# Sequential substitutions in a two-helix minibinder against an AcrR family regulator

The target is a transcriptional regulator of the AcrR family from Malacoplasma penetrans.

Target sequence: MFCVKVLGVNMYEGNNVSAKASMNFLADALMNLLIKEKYINITISDLCEYAKLSRQTFYNVFESKSEILHYCLKREYEKQFKELSLNNEISIKDIINLFISFWNDNKQLLDNLINNQLEEIIVEEIRNCICLYTNHFVKKSNSKLQPYSTAMLAGALSQLQFVIFKNKNELSQQEIEALLIDFFNGNLYTL

Starting binder sequence: SFLERLERAYEEYLSARKRLREARVRVDDDGEGEEELKRARSSFFDAYAEFNFANALLIASLASS

Backbone model:
């Protein structure tokens, strides 16, 4: 299921091996160039030269440079969540732990996005990932609330991760998990 | 109500996200519009902050009931 179109991101979604290889070459090119260049200074020509692809090949698989970043994140979270698609039930704790692991495993990419002022892409892809797994979490008696619960979970996860990265990851995985569970149980605030 | 606040915040967040995406594409394609991009980012994160706050209020209100 492709949550990307729900959020208005336009990416090539087919299973053409040649097109997917081009997407991967361009993703690798951008990730490598971001190590030493600011995002705004990286041109489509730079990407094509690095990937050894034509500009026409670029536009066959992406509409814009920023869509490569969406693909980079999607590729990574699909690796981690693919095995969970085989399970019948996913708890909120499972989702929390997968996002913590995703964040730790992709720290360099995420730091580069934050340092390049591209945080909205992270927000969007966290939401896309949660859309894939919302059916396993949301109780059926609350189905009309599902769009709100999806947004609430995505908001909490993405905002917390920004704070953690800005504060140099001082919290352990267990502390982050406990904080999020307390947040969702309503134990952090008095009204 | 807290739900009405969350609904309004979510709609503004979606609108700000769309404007930001469009502004970034223009900078990527034309190399121009960096001031518009800066304003769109500020609006996006303002809307995002309000959405997260409305989110937290709704969660807390449900837990206290």
């Amino acid at each position: 299921m492709f949550c990307v179109k729900v959020l208005g991101v336009n990416m090539y979604e087919g299973n053409n091996v040649s097109a997917k290889a081009s997407m991967n070459f361009l993703a690798d090119a951008l990730m490598n160039l971001l190590i030493k260049e600011k995002y705004i200074n990286i041109t489509i020509s730079d990407l094509c030269e690095y990937a050894k692809l034509s500009r026409q090949t670029f536009y066959n698989v992406f509409e814009s440079k920023s869509e490569i970043l969406h693909y980079c994140l999607k590729r990574e979270y699909e690796k981690q969540f693919k095995e969970l698609s085989l399970n019948n039930e996913i708890s909120i704790k499972d989702i929390i732990n997968l996002f913590i692991s995703f964040w730790n495993d992709n720290k360099q990419l995420l730091d580069n996005l934050i340092n390049n002022q591209l945080e909205e892409i992270i927000v969007e892809e966290i939401r896309n990932c949660i859309c894939l797994y919302t059916n396993h979490f949301v109780k059926k008696s609350n189905s009309k609330l599902q769009p709100y619960s999806t947004a609430m979970l995505a908001g909490a996860l993405s905002q917390l991760q920004f704070v953690i990265f800005k504060n140099k990851n001082e919290l352990s995985q267990q502390e982050i998990e406990a904080l999020l569970i307390d947040f969702f149980n309503g134990n952090l605030y008095t009204l | 109500s807290f739900l009405e606040r969350l609904e309004r915040a979510y709609e503004e967040y979606l609108s700000a996200r769309k404007r930001l995406r469009e502004a970034r594409v223009r900078v990527d394609d034309d190399g121009e519009g960096e001031e518009e991009l800066k304003r769109a980012r500020s609006s996006f994160f303002d809307a995002y902050a309000e959405f997260n706050f409305a989110n937290a209020l709704l969660i807390a209100s449900l837990a206290s009931s």

All structures, and all gains, losses and null results described here, are computational estimates, not laboratory measurements.

**1.** The first variant, S64R, was made in the starting design, near the end of the binder's second helix. It was predicted to be harmless, ranking level with the template, and was not carried forward. Ser64 had made only slight contact with the target's Leu191. Arg64 reached the neighbouring Tyr189 and Thr190 just as lightly. A long, charged side chain probably gained little here because it found no firm partner.

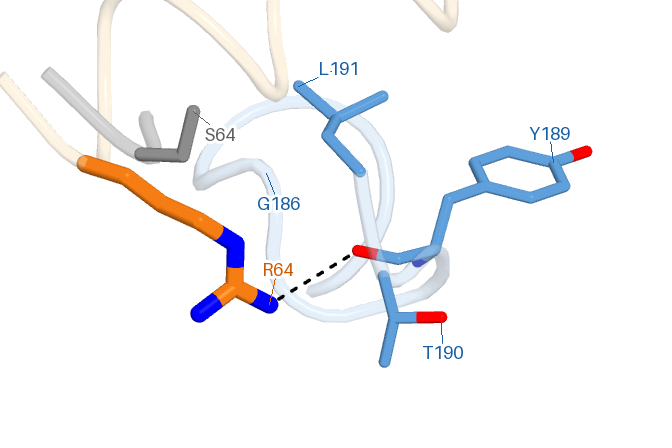
Close-up of S64R, with the old side chain gray, the new one orange, and the target's Gly186, Tyr189, Thr190 and Leu191 blue. Only one of the repeated predictions is pictured each time, with dashes for its possible hydrogen bonds; the discussion ignores those that don't recur across predictions.

**2.** The second variant combined Y10D + V25E, both on the binder's first helix. In silico it performed on a par with the starting design, which remained the template. Tyr10 had hydrogen-bonded to the target's Arg127 and lain against it; Asp10 formed a salt bridge with the same residue. Opposite charge may therefore have made up for the lost aromatic ring. Residue 25 stayed at the margin, touching Ser64 lightly as valine and both Ser64 and Ser66 as glutamate.

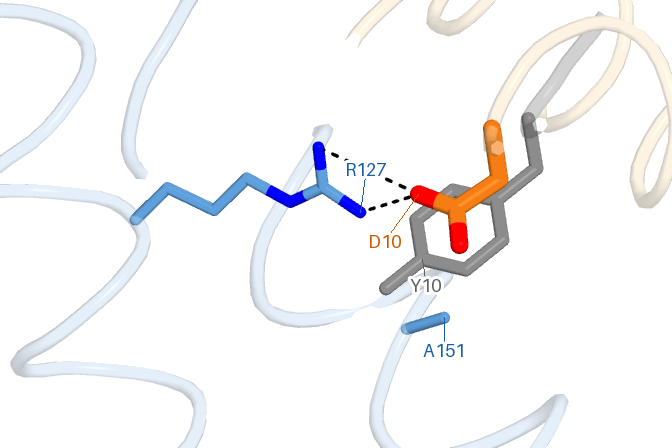
Close-up of Y10D, with the target's Arg127 and Ala151.

**3.** V25L + N55Q paired a first-helix substitution with one on the second helix. The variant was predicted to be neutral, and neither change was kept. Asn55 had hydrogen-bonded to the backbone of the target's Met152. Gln55 preserved that bond and also contacted Phe183, while Leu25 made the same sort of light contact with Ser64 and Ser66. The two amide side chains differ mainly in length, which plausibly explains why the swap at 55 mattered so little.

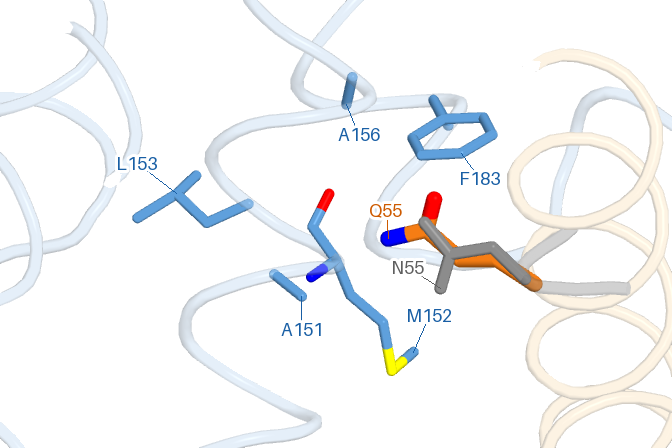
Close-up of N55Q, with the target's Ala151, Met152, Leu153, Ala156 and Phe183.

**4.** R21A + R24W removed two arginines from the first helix. This variant was predicted to be severely harmful, and the starting design was retained. Arg24 had formed a salt bridge with the target's Glu120, hydrogen-bonded to the backbone of Gln117 and covered Leu118; Arg21 had only brushed Glu124. With both replaced, the model no longer placed either residue reliably against the target. Loss of positive charge beside acidic residues is a likely contributor, but the pair does not show which substitution did the damage.

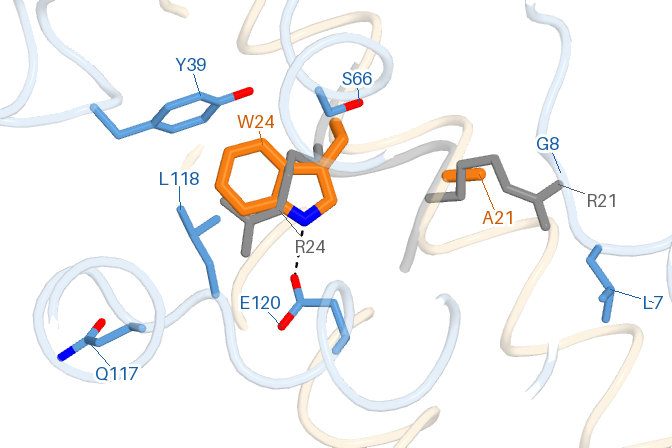
Close-up of R24W and R21A, with the target's Leu7, Gly8, Tyr39, Ser66, Gln117, Leu118 and Glu120.

**5.** R17Y + R24E again altered two first-helix arginines of the starting design. It, too, underperformed by a wide margin in silico and was dropped. Arg17 had rested against the target's Glu124 while sitting near Arg127, a residue of like charge. Arg24 had the same contacts as before, and its replacement by glutamate would set a negative charge near Glu120, where repulsion is expected. Neither new side chain was placed with confidence, so the separate effects remain unresolved.

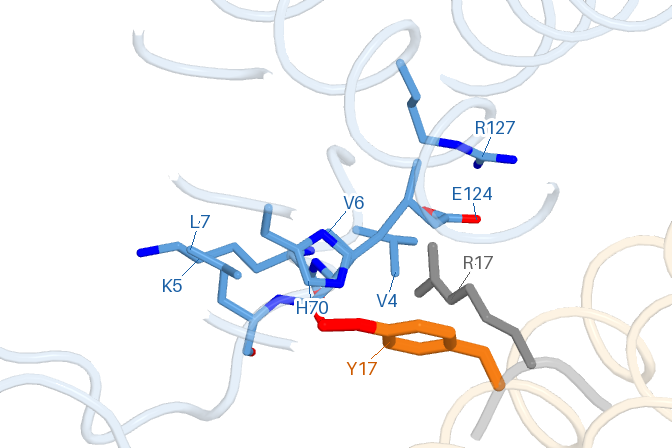
Close-up of R17Y, with the target's Val4, Lys5, Val6, Leu7, His70, Glu124 and Arg127.

**6.** N55G + A56F changed adjacent residues on the second helix. The variant ranked higher than the starting design and became the new template, carrying both substitutions. Gly55 gave up the hydrogen bond to the backbone of the target's Met152, and Phe56 made only light contact with Met152 and Phe183. The binder's Phe51 gained contact with Met152, yet Tyr48 lost its hydrogen bond to Ser158 and Ile59 its contact with Phe183. Added aromatic surface at 56 may have helped, but the contacts do not fully account for the gain.

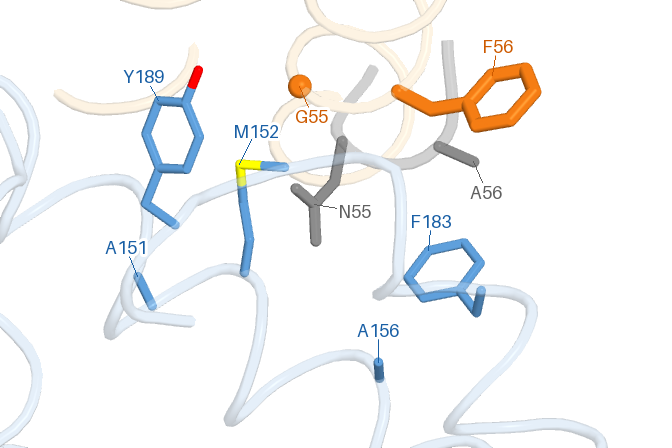
Close-up of N55G and A56F, with the target's Ala151, Met152, Ala156, Phe183 and Tyr189.

**7.** E22R + D29N was built on that template, at the far end of the first helix. It was predicted to bind more tightly, and both substitutions were carried forward. Residue 22 had no steady contact with the target before or after. Asp29 had only grazed the target's Glu63, whereas Asn29 hydrogen-bonded to that residue's backbone. Removing a negative charge next to a glutamate is a reasonable explanation, although any contribution from Arg22 cannot be separated. The binder's Val25 also settled against Glu63 and Ser64.

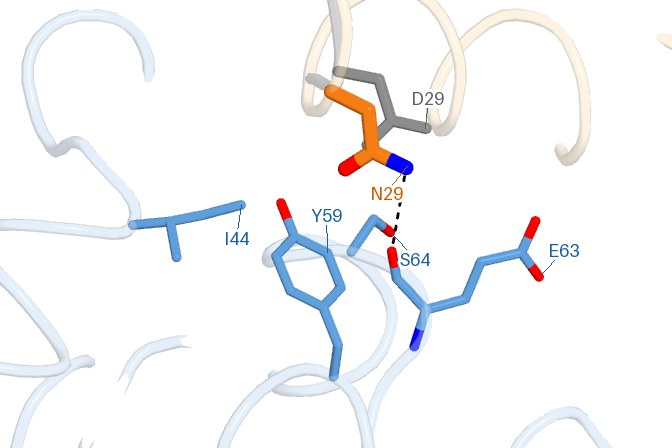
Close-up of D29N, with the target's Ile44, Tyr59, Glu63 and Ser64.

**8.** F44I + N52L placed two aliphatic side chains on the second helix. The variant underperformed in silico, and the template stood. Phe44 had lain against the target's Glu120 and Val123; Ile44 held no steady contact. Leu52 did gain a contact with Met152, where Asn52 had made only a slight one, but this did not rescue the variant. The smaller, non-aromatic side chain at 44 probably covered too little of the target. Nearby, the binder's Phe45 also lost its contact with Glu120.

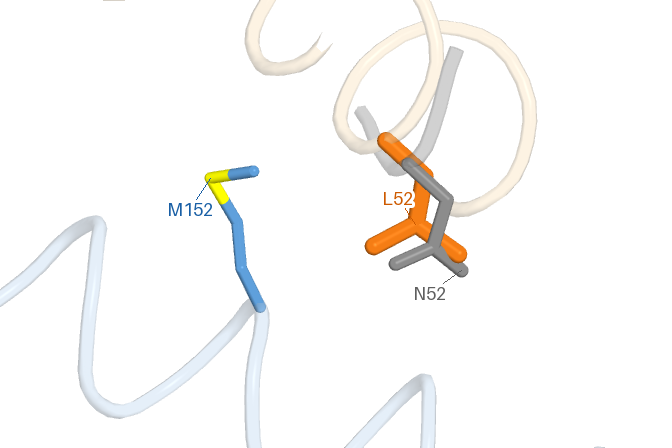
Close-up of N52L, with the target's Met152.

**9.** Y13F + F51Y removed a hydroxyl from the first helix and added one to the second. This variant was predicted to be harmful and was not adopted. Phe51 had touched the target's Tyr148, Ala151 and Met152, but Tyr51 kept only Ala151. Tyr13 had lightly met Val123 and Arg127, and Phe13 retained only the Arg127 contact. A polar hydroxyl may be poorly suited to the largely nonpolar surroundings of residue 51, though the pairing leaves the share of each substitution open.

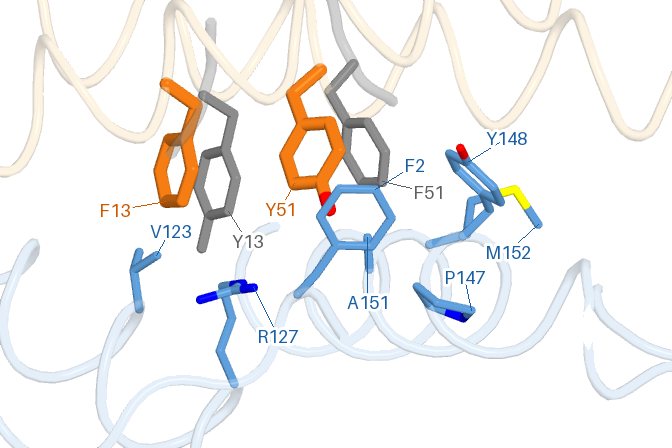
Close-up of F51Y and Y13F, with the target's Phe2, Val123, Arg127, Pro147, Tyr148, Ala151 and Met152.

**10.** L20H + I59S introduced a polar side chain on each helix. It was predicted to bind more weakly than the template, which was left unchanged. His20 still contacted the target's Glu120, as Leu20 had. Ile59, by contrast, had covered Met152, and Ser59 made no steady contact at all. The loss of nonpolar surface at 59 is the more visible change, but the binder's Arg41 also lost its salt bridge with Glu120, so residue 20 cannot be excused.

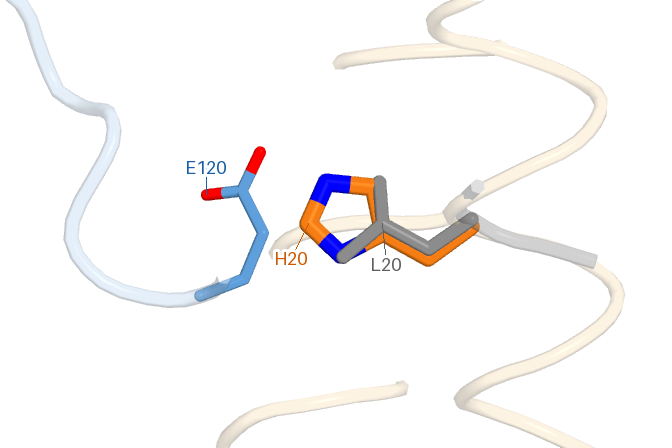
Close-up of L20H, with the target's Glu120.

**11.** R17T + A63R exchanged an arginine on the first helix for threonine and added one near the end of the second. The variant outperformed the template in silico, and both substitutions were retained. Thr17 kept the contact with the target's Glu124 while removing a positive charge from the vicinity of Arg127. Relief of that like-charge repulsion is a plausible source of the gain. Arg63 made slight contact with Gly186, where Ala63 had none, and its share is unknown.

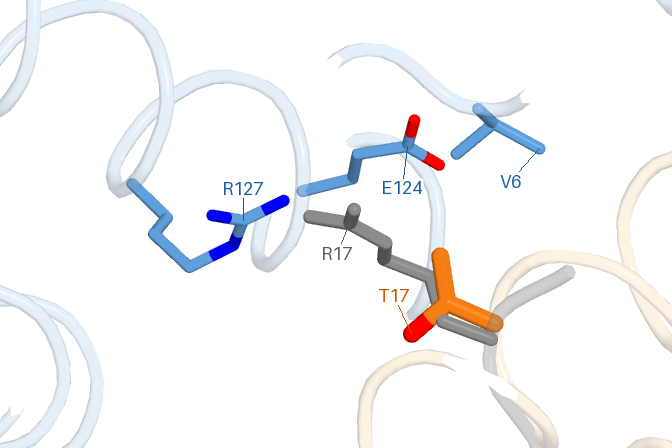
Close-up of R17T, with the target's Val6, Glu124 and Arg127.

**12.** L6V shortened a nonpolar side chain on the first helix. Predicted to be neutral, it was not carried forward. Leu6 had lain against the target's Tyr148, and Val6 did the same. Both side chains are aliphatic, so the contact could apparently survive the small loss of bulk. The binder's Thr17 lost its contact with Glu124 in this model, without a visible penalty in the ranking.

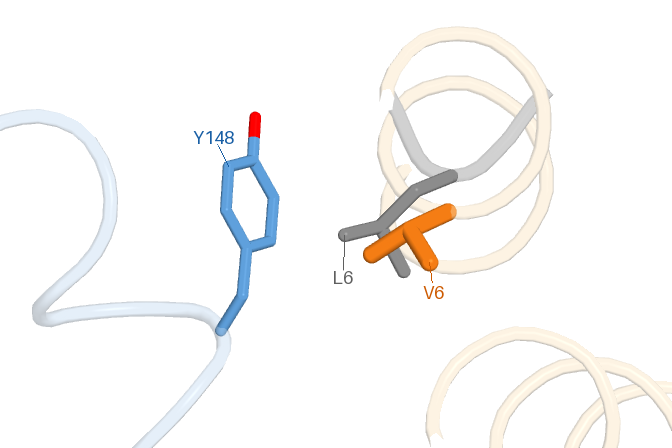
Close-up of L6V, with the target's Tyr148.

**13.** L20Y + F56L put an aromatic side chain on the first helix and took one from the second. The variant ranked lower than the template and was set aside. Tyr20 maintained contact with the target's Glu120, and Leu56 actually met Phe183 more firmly than Phe56 had met Met152. The losses lay elsewhere: the binder's Arg21 let go of Glu124, and Arg24 lost both its hydrogen bond to the backbone of Gln117 and its contact with Leu118. Tyrosine's bulk may have disturbed these neighbours, but the pairing leaves this uncertain.

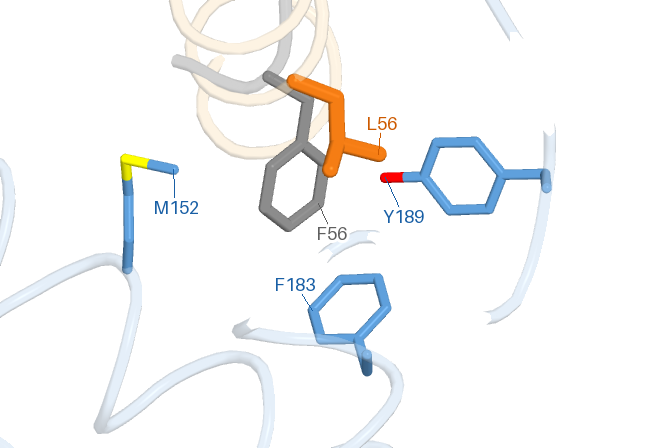
Close-up of F56L, with the target's Met152, Phe183 and Tyr189.

**14.** L20S was tested alone, again on the first helix. It was predicted to be helpful and joined the template, and here the gain belongs to a single substitution. Ser20 made less contact with the target's Glu120 than Leu20 had, but surrounding binder residues gained: Arg41 moved into contact with Glu120, Arg21 hydrogen-bonded to His70, and Thr17 to Arg127. A small, polar side chain probably suits this charged region better than a bulky nonpolar one.

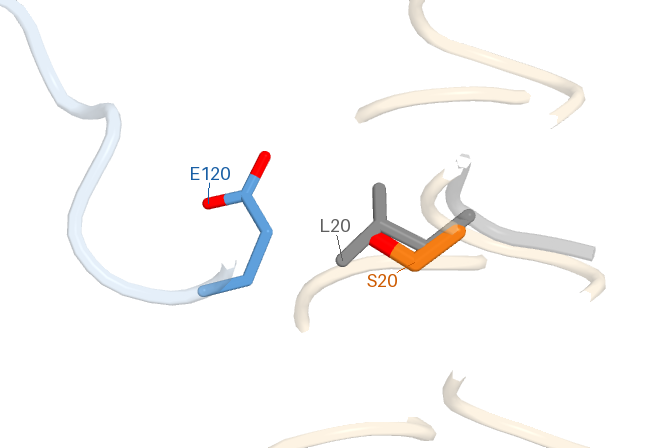
Close-up of L20S, with the target's Glu120.

**15.** Y10F removed the hydroxyl from residue 10 on the first helix. The variant matched the template in silico, and Tyr10 was kept. Tyr10 had contacted the target's Pro147, Tyr148 and Ala151; Phe10 held on to Tyr148 and Ala151. The aromatic ring, common to both side chains, seems to supply most of what this position offers, and the hydroxyl appears dispensable.

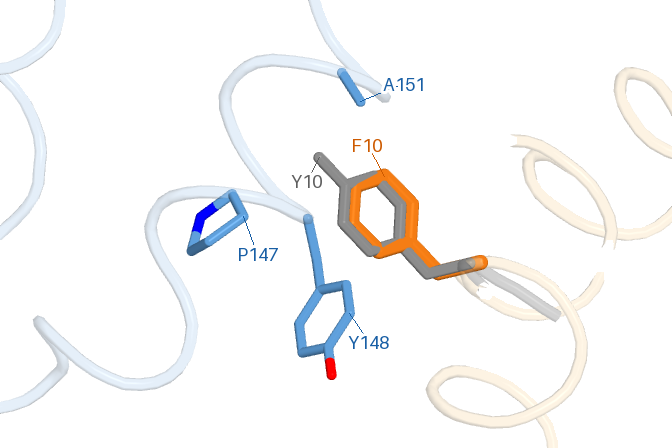
Close-up of Y10F, with the target's Pro147, Tyr148 and Ala151.

The best design overall was therefore the L20S variant, which also carries R17T, E22R, D29N, N55G, A56F and A63R. It ranked far higher than the starting design, and its interface was predicted with confidence.

Final binder sequence: SFLERLERAYEEYLSATKRSRRARVRVDNDGEGEEELKRARSSFFDAYAEFNFAGFLLIASLRSS

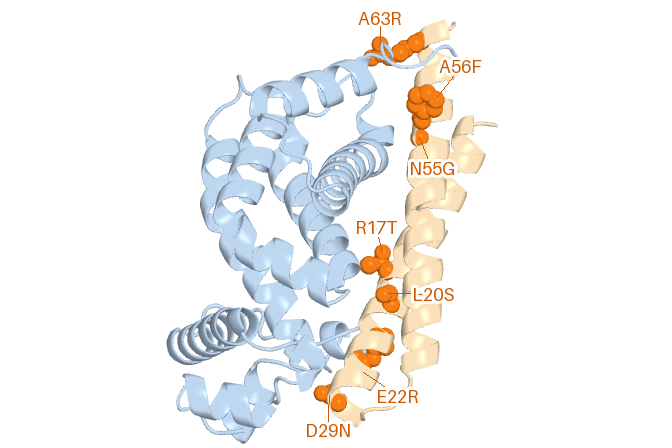
The whole final complex, with the target pale blue, the binder pale orange, and side chains that differ from the start shown as orange spheres.

**What this target wants from a binder**

The predictions favor a binder that answers the target's acidic patch, Glu119, Glu120 and Glu124, with well-placed positive charge. Arg24 and Arg41 carry much of this role in the final model, and both also hydrogen-bond to the backbone of Gln117. Both variants that lost Arg24 collapsed in the ranking, though each also lost another arginine. Arg41 was never varied, so its importance is inferred from contacts alone. The same applies to Asp28, which meets the target's Tyr39, Lys65 and Ser66.

Positive charge is not favored everywhere. Near the target's Arg127, threonine at 17 accompanied a gain, while residue 10 tolerated phenylalanine and, alongside V25E, aspartate. Next to Glu63, neutral Asn29 looks preferable to aspartate, although it arrived together with E22R. At residue 20, small and polar serine is the best-supported choice, since it was tested alone; histidine and tyrosine appeared only in weaker pairs.

Around Val123, Tyr148, Ala151, Met152 and Phe183 of the target, the predictions favor nonpolar bulk: phenylalanine at 44 and 51, isoleucine at 59 and, more tentatively, phenylalanine at 56. Substitutions at these positions that shrank the side chain or added polarity appeared only in lower-ranking pairs. Residue 6 needs only a modest aliphatic side chain, and residue 64 accepts either serine or arginine.

The main things to avoid are giving up Arg24, placing negative charge beside the acidic patch, crowding residue 20, and thinning out the nonpolar contacts of the second helix.